# Fitting an antibody to the helices of a cro/C1-type domain

This site mixes exposed leucines with arginines, an aspartate and polar amides. A binder has to cover the greasy side chains without burying the neighbouring charges unpaired. The target is a bacterial HTH cro/C1-type domain-containing protein.

Target sequence: MNKNMRQLRLDRGHTQQSLAEKVGVAKPTIHLIEVGKYNPSLKVMKKICNELNATLEHLFGDESYIED

Starting antibody Fv: VH: EVQLVESGGGLVQPGGSLRLSCAASGFSVGSDSMHWVRQAPGKGLEWVAYIWVYFGITDYADSVKGRFTISADTSKNTAYLQMNSLRAEDTAVYYCARLDYGYENDEDILTFYWGQGTLVTVSS VL: DIQMTQSPSSLSASVGDRVTITCRASQDVNKFLAWYQQKPGKAPKLLIYSASNLQSGVPSRFSGSGSGTDFTLTISSLQPEDFATYYCQQLKKTPYTFGQGTKVEIK

Modelled complex:
């Protein structure tokens, strides 16, 4: 689970749908990235980081993922 | 269990300064956003500021911008609100809060967990 | 900033009455709205989160509805312990603004 991505998305006022629209992916893709079931391409990661104004390390570094 | 305990309130003259503390347990202040909310006597609730150490983010309500500074000490698991150039209208109970970002059944859940509050009185 | 407007500002009611409090946002807040009860000298107590979800430990006589800009808190049968001030809060974006409050008084 990528808790940091979800939290920052919400802080920036995005739903999964609105972020998906800005990044150019389907809403299920954003959901799967956040729950840790899909590893996005570097291109998609950069678009997410640009939209949320964050670094790759903050959103997709090792500390961004929480496993049970 | 999540606990937030505010301290540092008291009586201060206009133009003075005061630092509030919010000691946290049950989560890391370094990873979660920490907020201050205040309530003037007989009045409603007003969001004041937040800090998010992990992302390096702070923001303030316009009413306190330039006078208040929010900070955190992760080694003590404590957030702070430095209040300078205090005015009578800053008189309030100040609550510390943690914003929890939950997720249930494909829905985002945002919930504040509140401390007990500390009273700040700004009076001549 | 998103402005939150509660109605009414105060009301008088008897034990057993059905009470309805409304909250209107100046912009779409989706379902990111909370309802709180506050008694004098106490921190706000969460009643409803995400517009319609009842917080654990809160009596089922409390319910919330709405999405977008228009929200309602309902108390189906007012009890003596429900005389308090009620606040809505939007959690869509900072500043996380509150309604001005609704004071529910005993008549």
């Amino acid at each position: 689970m990528n808790k940091n991505m979800r939290q920052l998305r919400l802080d920036r006022g995005h739903t999964q749908q609105s972020l998906a629209e800005k990044v150019g992916v389907a809403k299920p893709t954003i959901h799967l990235i956040e729950v840790g079931k899909y590893n996005p391409s570097l291109k998609v990661m950069k678009k997410i980081c640009n939209e949320l104004n964050a670094t790759l390390e903050h959103l997709f570094g090792d500390e961004s993922y929480i496993e049970d | 269990e999540v606990q937030l305990v505010e301290s540092g309130g008291g009586l201060v003259q206009p133009g003075g300064s005061l630092r509030l503390s919010c000691a946290a347990s049950g989560f890391s202040v370094g990873s979660d956003s920490m907020h201050w909310v205040r309530q003037a006597p007989g009045k409603g609730l007003e969001w004041v500021a937040y800090i998010w150490v992990y992302f390096g983010i702070t923001d303030y309500a316009d009413s306190v911008k330039g006078r208040f500074t929010i900070s955190a000490d992760t080694s003590k698991n404590t957030a702070y609100l430095q209040m300078n150039s205090l005015r009578a209208e800053d008189t309030a109970v100040y609550y510390c809060a943690r914003l929890d970002y939950g997720y249930e059944n494909d829905e985002d859940i945002l919930t504040f967990y509140w401390g007990q509050g500390t009273l700040v009185t700004v009076s001549s | 900033d998103i402005q939150m407007t509660q109605s009414p500002s105060s009301l008088s009611a008897s034990v057993g009455d059905r009470v309805t409090i409304t909250c209107r946002a100046s912009q779409d807040v989706n379902k990111f709205l909370a309802w709180y009860q506050q008694k004098p000298g106490k921190a706000p107590k969460l009643l409803i989160y995400s517009a319609s979800n009842l917080q654990s430990g809160v009596p089922s006589r409390f319910s919330g509805s709405g999405s977008g800009t228009d929200f309602t808190l309902t108390i189906s049968s007012l009890q003596p312990e429900d005389f308090a001030t009620y606040y809505c809060q939007q959690l869509k974006k900072t500043p996380y603004t509150f309604g001005q409050g609704t004071k529910v008084e005993i008549k």

All structures and binding outcomes here come from a structure prediction model, not from measurement. H: and L: mark the antibody's heavy and light chains, each numbered sequentially, and unprefixed residues belong to the target.

## The heavy-chain loops along the first helix

Trial 1, H:Tyr54Phe + H:Phe55Arg, is predicted to weaken binding greatly. In the starting CDR-H2, H:Tyr54 hydrogen-bonds to Asn4 and His58, while H:Phe55 rests against Asn4, Leu8, His58 and Leu59. The variant has no reliable pose. Losing the hydroxyl or putting a charge beside the leucines could be responsible.

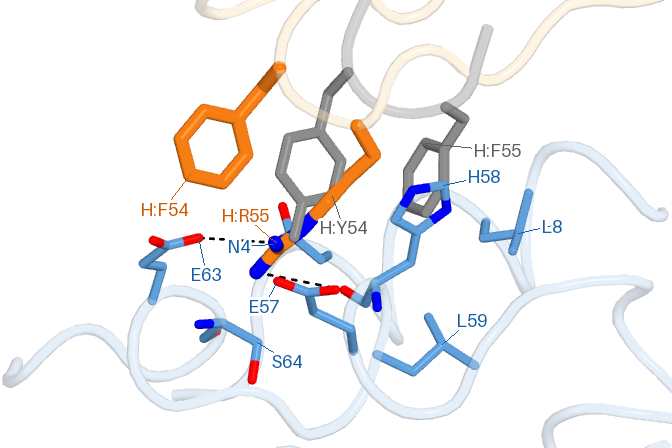
H:Tyr54Phe + H:Phe55Arg near Asn4, Leu8, His58 and Leu59, with old side chains gray, new ones orange and target residues blue. In every panel, a dashed line is a polar contact in that particular model; the text goes by what most predictions agree on, which may be fewer bonds.

Trial 2, H:Tyr101Asp + H:Gly102His + H:Asp108Lys, is inferior by the score. In CDR-H3, H:Tyr101 covers Gln7 and Leu10, H:Gly102 grazes Arg6, and H:Asp108 forms a salt bridge with Arg9. The new placement is uncertain, but the changes remove a packing ring and may set like charges against each other.

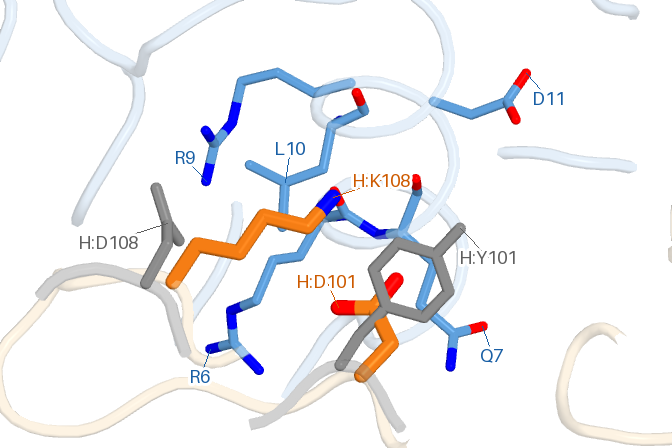
H:Asp108Lys and H:Tyr101Asp overlaid on the earlier pose, with Arg6, Gln7, Arg9, Leu10 and Asp11.

In trial 3, H:Trp52Asn is predicted to boost binding and becomes the running best. The tryptophan lies against Gln7, Leu8 and Asp11, whereas asparagine hydrogen-bonds to Gln7 and Asp11. H:Ser31 gains a backbone hydrogen bond to Gln7 and H:Tyr101 bonds to Asp11, although H:Tyr50 and H:Tyr54 lose hydrogen bonds. A compact amide seems to suit this polar spot better than a bulky ring.

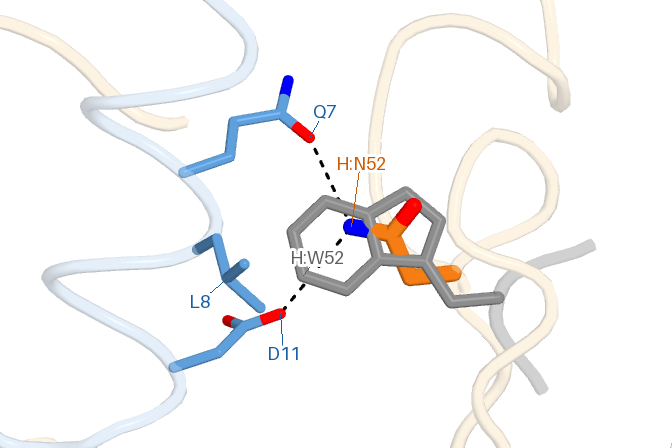
H:Trp52Asn beside Gln7, Leu8 and Asp11.

H:Asn52Ser + H:Gly102Gln, in trial 4, is far inferior by the score. No dependable pose emerges. Serine may be too short to reach Gln7 and Asp11 as asparagine does, or glutamine may crowd the spot where glycine approaches Arg6.

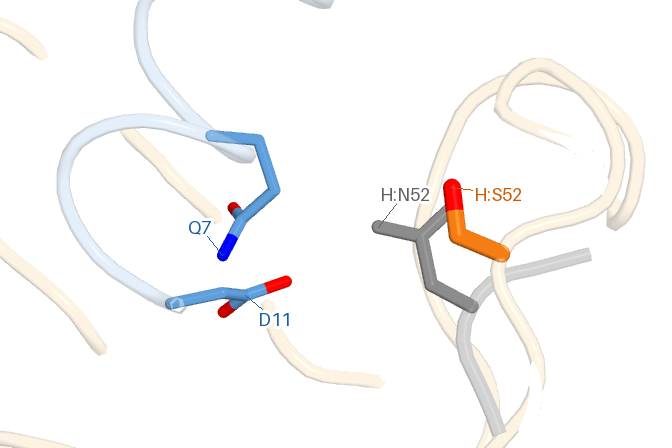
H:Asn52Ser beside Gln7 and Asp11.

Trial 5 tests H:Phe55Tyr + H:Leu110Phe, which is predicted to diminish binding sharply. Both original side chains touch leucines, H:Phe55 at Leu8 and Leu59, and H:Leu110 at Leu10. An added hydroxyl or a bigger side chain might fit poorly there, but the complex is too uncertain to show which.

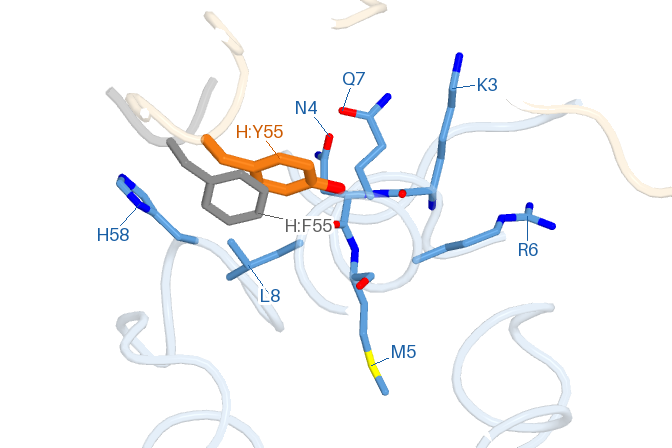
H:Phe55Tyr superimposed on the earlier pose, with Asn4, Gln7, Leu8 and His58.

With H:Ile57Met alone, trial 6 is far inferior by the score. The isoleucine only brushes Leu8 and Arg12, yet replacing it leaves no trustworthy pose. The contacts don't explain so large an effect, though the branched side chain may support the shape of CDR-H2.

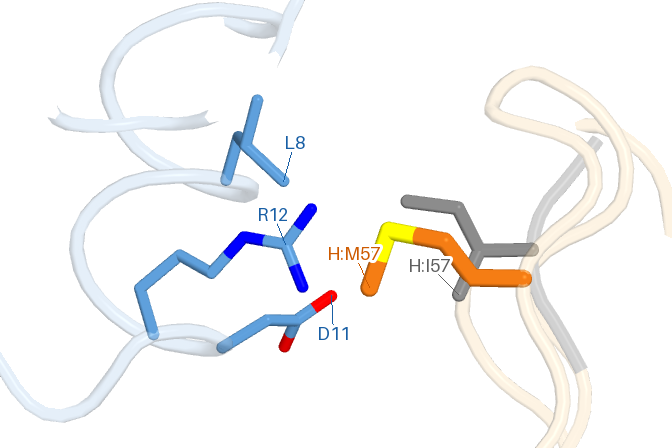
H:Ile57Met near Leu8, Asp11 and Arg12.

## CDR-L3 and the heavy-chain residues around Asp11

Trial 7, H:Glu107Asp + L:Tyr96Arg, is predicted to strengthen binding, and both substitutions enter the running best. L:Tyr96 only skims Leu10 and Asp11, while arginine forms a salt bridge with Asp11. H:Glu107 has no lasting contact, but the aspartate makes a backbone hydrogen bond to Arg6. Arg6 also gains bonds to H:Tyr101, H:Gly102 and H:Asp108, while L:Phe32 leaves Leu10. Better charge pairing is a plausible cause, though the credit cannot be divided.

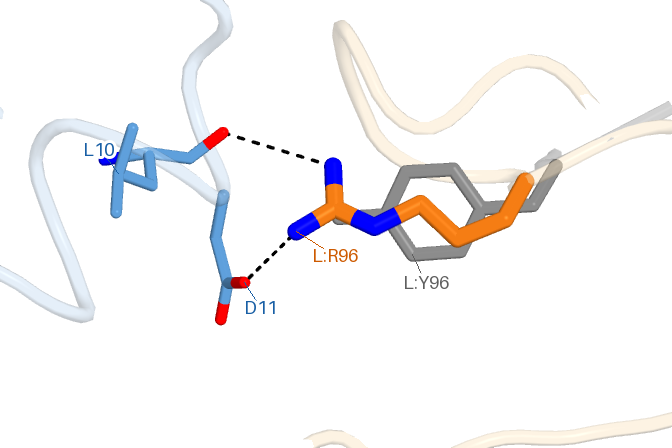
L:Tyr96Arg beside Leu10 and Asp11.

For trial 8, H:Phe55Trp + L:Thr94Asn + L:Arg96Tyr is predicted to weaken binding. Tryptophan keeps the phenylalanine's contacts, reaches Ala54 and hydrogen-bonds to the Asn4 backbone. L:Asn94 keeps the threonine's backbone bond to Asp11 and adds packing. However, the salt bridge from L:Arg96 becomes a neutral tyrosine hydrogen bond, which may cost more than the extra packing returns.

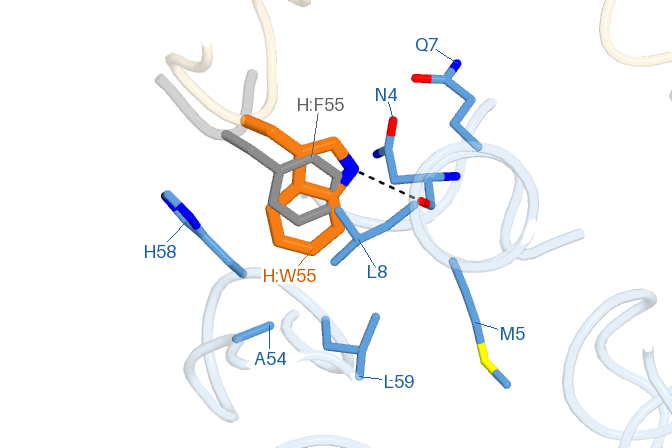
H:Phe55Trp among Asn4, Leu8, Ala54, His58 and Leu59.

Trial 9 repeats H:Phe55Tyr + H:Leu110Phe on the newer running best and is again far inferior by the score. The original packing on Leu8, Leu59 and Leu10 gives way to an unreliable pose. The salt bridge to Asp11 evidently cannot rescue this pair.

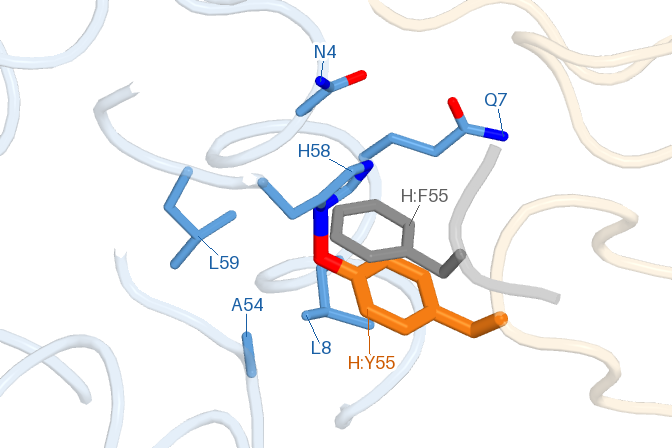
H:Phe55Tyr near Asn4, Leu8, His58 and Leu59.

A steep drop in binding is predicted for trial 10, H:Tyr50Glu + H:Asp106Glu. H:Tyr50 packs against Asp11 and hydrogen-bonds to it in the running best, whereas glutamate makes no stable contact. H:Glu106 settles on His31, which the aspartate only grazes, and the light chain gains packing on Leu10, Gly13 and Thr15. Those gains are probably outweighed by swapping a partner of Asp11 for a like charge.

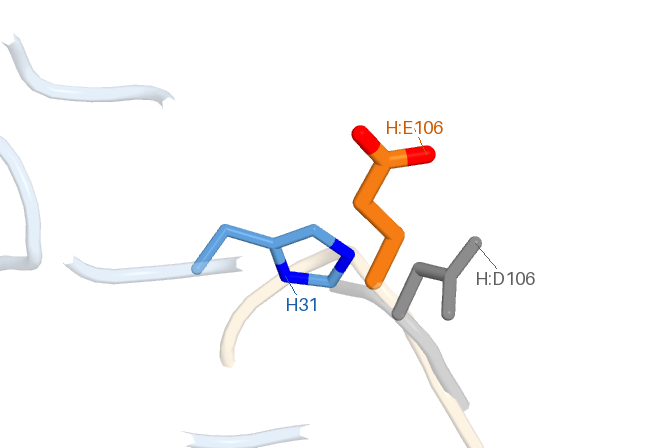
H:Asp106Glu beside His31.

Trial 11 brings L:Thr94His + L:Arg96Val and is predicted to diminish binding. Histidine touches Asp11 but lacks the threonine's backbone hydrogen bond, and valine loses the salt bridge and all steady contact. As in trial 8, the aspartate is left without its positive partner, a likely contributor.

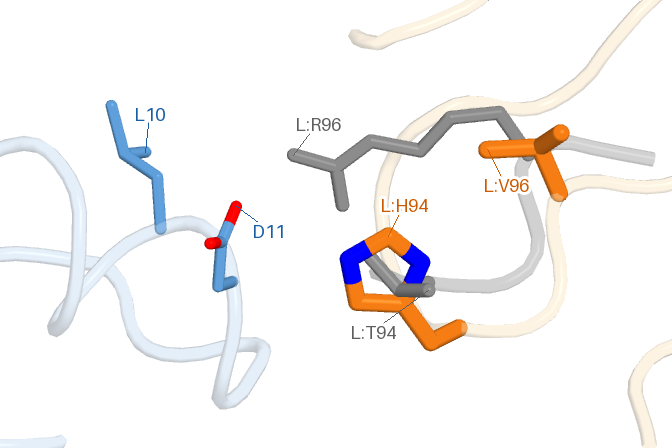
L:Thr94His + L:Arg96Val near Leu10 and Asp11.

## CDR-H1, CDR-H3 and the rim of the site

H:Gly30Ser, in trial 12, leaves predicted binding essentially unchanged and is not kept. Neither residue holds a contact with the target, so the small polar addition appears simply to be tolerated.

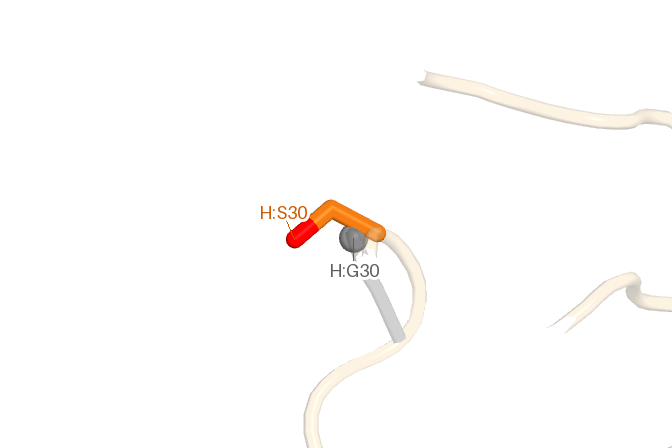
H:Gly30Ser, with no target residue close enough to draw.

In trial 13, H:Phe55Leu + H:Tyr103Trp + L:Arg96Asn is predicted to weaken binding greatly. It alters the ring on Leu8 and Leu59, the salt bridge to Asp11, and a tyrosine that packs on Lys3 and Arg6 and hydrogen-bonds to Gln7. With no credible pose, the blame cannot be assigned.

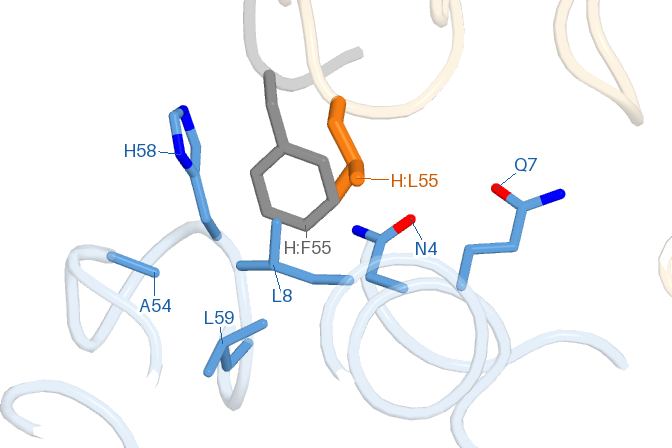
H:Phe55Leu near Asn4, Leu8, His58 and Leu59.

Trial 14, H:Asp32Ser + H:Tyr101Asn, is superior by the score and becomes the running best. Asparagine gives up the tyrosine's contacts with Leu10 and Asp11, instead touching Arg6 and hydrogen-bonding to Gln7. H:Ser33 takes up a bond to Asp11 and H:Tyr54 reaches the Ser64 backbone, while H:Ser31 loses its bond to Gln7. Neither residue at H:32 has a steady target contact, so any benefit from removing that charge is probably indirect.

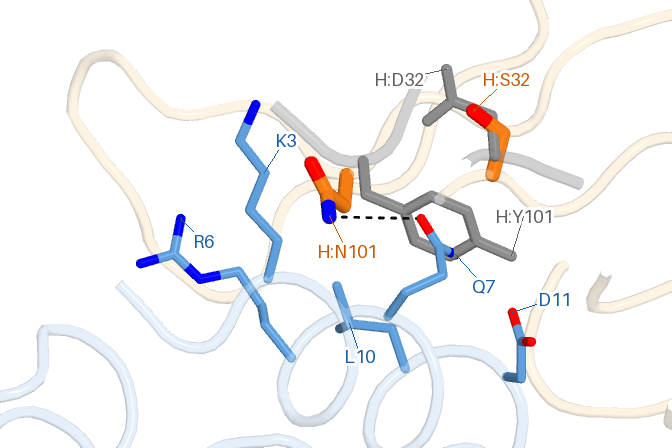
H:Tyr101Asn + H:Asp32Ser, with Arg6, Gln7, Leu10 and Asp11.

Trial 15 combines H:Val29Ile + H:Asn101Tyr + H:Phe112Leu, is predicted to boost binding further, and is carried forward. The restored tyrosine again covers Gln7, Leu10 and Asp11 and hydrogen-bonds to Asp11. H:Ser31 regains Gln7 and H:Asp106 forms a salt bridge with Arg6, while the new bonds from H:Ser33 and H:Tyr54 disappear.

This design differs from that of trial 7 only at H:29, H:32 and H:112, none of which steadily touches the target. The net gain may therefore come from how the loops are supported.

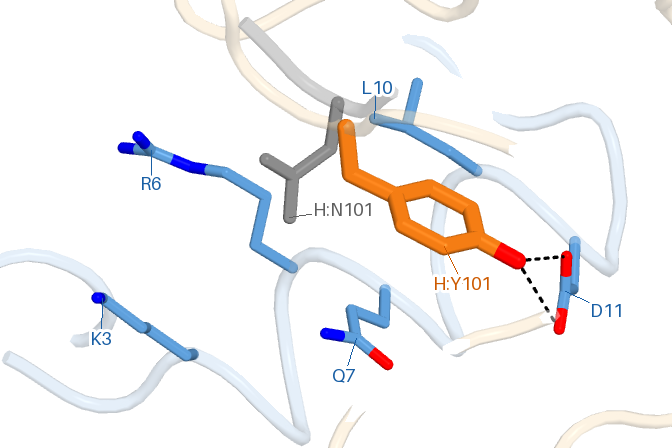
H:Asn101Tyr beside Arg6, Gln7, Leu10 and Asp11.

L:Lys92Gln, in trial 16, is far inferior by the score. Lysine only skirts the stretch from Leu10 to Gly13, while glutamine packs on Gly13 and hydrogen-bonds to its backbone. Meanwhile H:Asp106 loses its hold on Arg6 and Arg9, and H:Asp108 pairs with them instead. That rearrangement or the lost charge may matter, but the contacts give no clear explanation.

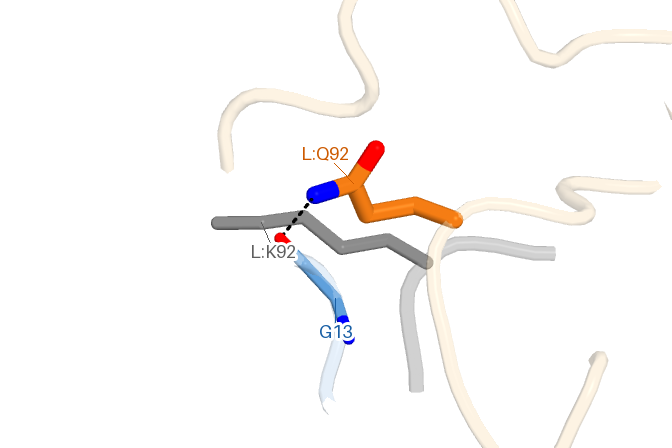
L:Lys92Gln beside Gly13.

## What this target wants from a binder

The overall best is the trial 15 design, which is far superior to the start by the score and has a confidently predicted interface. It carries H:Val29Ile + H:Asp32Ser + H:Trp52Asn + H:Glu107Asp + H:Phe112Leu + L:Tyr96Arg.

Final sequence: VH: EVQLVESGGGLVQPGGSLRLSCAASGFSIGSSSMHWVRQAPGKGLEWVAYINVYFGITDYADSVKGRFTISADTSKNTAYLQMNSLRAEDTAVYYCARLDYGYENDDDILTLYWGQGTLVTVSS VL: DIQMTQSPSSLSASVGDRVTITCRASQDVNKFLAWYQQKPGKAPKLLIYSASNLQSGVPSRFSGSGSGTDFTLTISSLQPEDFATYYCQQLKKTPRTFGQGTKVEIK

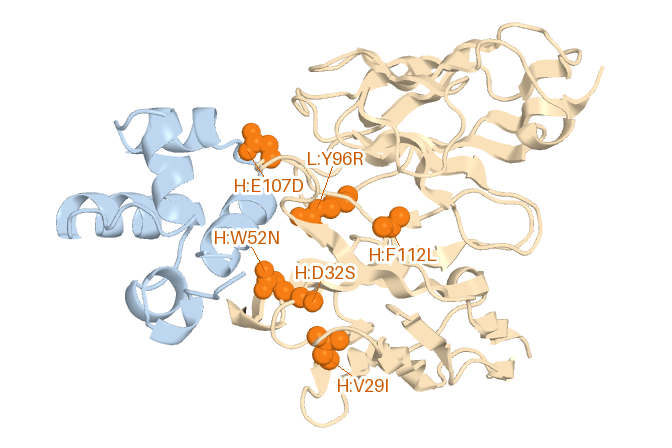
The whole final complex, with the target pale blue, the binder pale orange and side chains that differ from the start as orange spheres.

The predictions favor surrounding Asp11 with complementary partners: a positive charge at L:96, a small amide at H:52, and tyrosines at H:50 and H:101, although asparagine also serves at H:101. They favor phenylalanine at H:55 against Leu8 and Leu59, with H:Tyr54 alongside on Asn4 and His58. On the basic side, the final model pairs H:Asp106 with Arg6 and H:Asp107 with Arg9, while H:Ile109 and L:Phe32 help cover Leu10.

The predictions disfavor acidic side chains beside Asp11, a neutral residue at L:96, and replacing H:Phe55, though all of these were tested only alongside other substitutions. The single changes argue against tryptophan at H:52, methionine at H:57 and glutamine at L:92. Keep H:Ile57 and L:Lys92, since the predictions are sensitive to both despite their light contact with the target.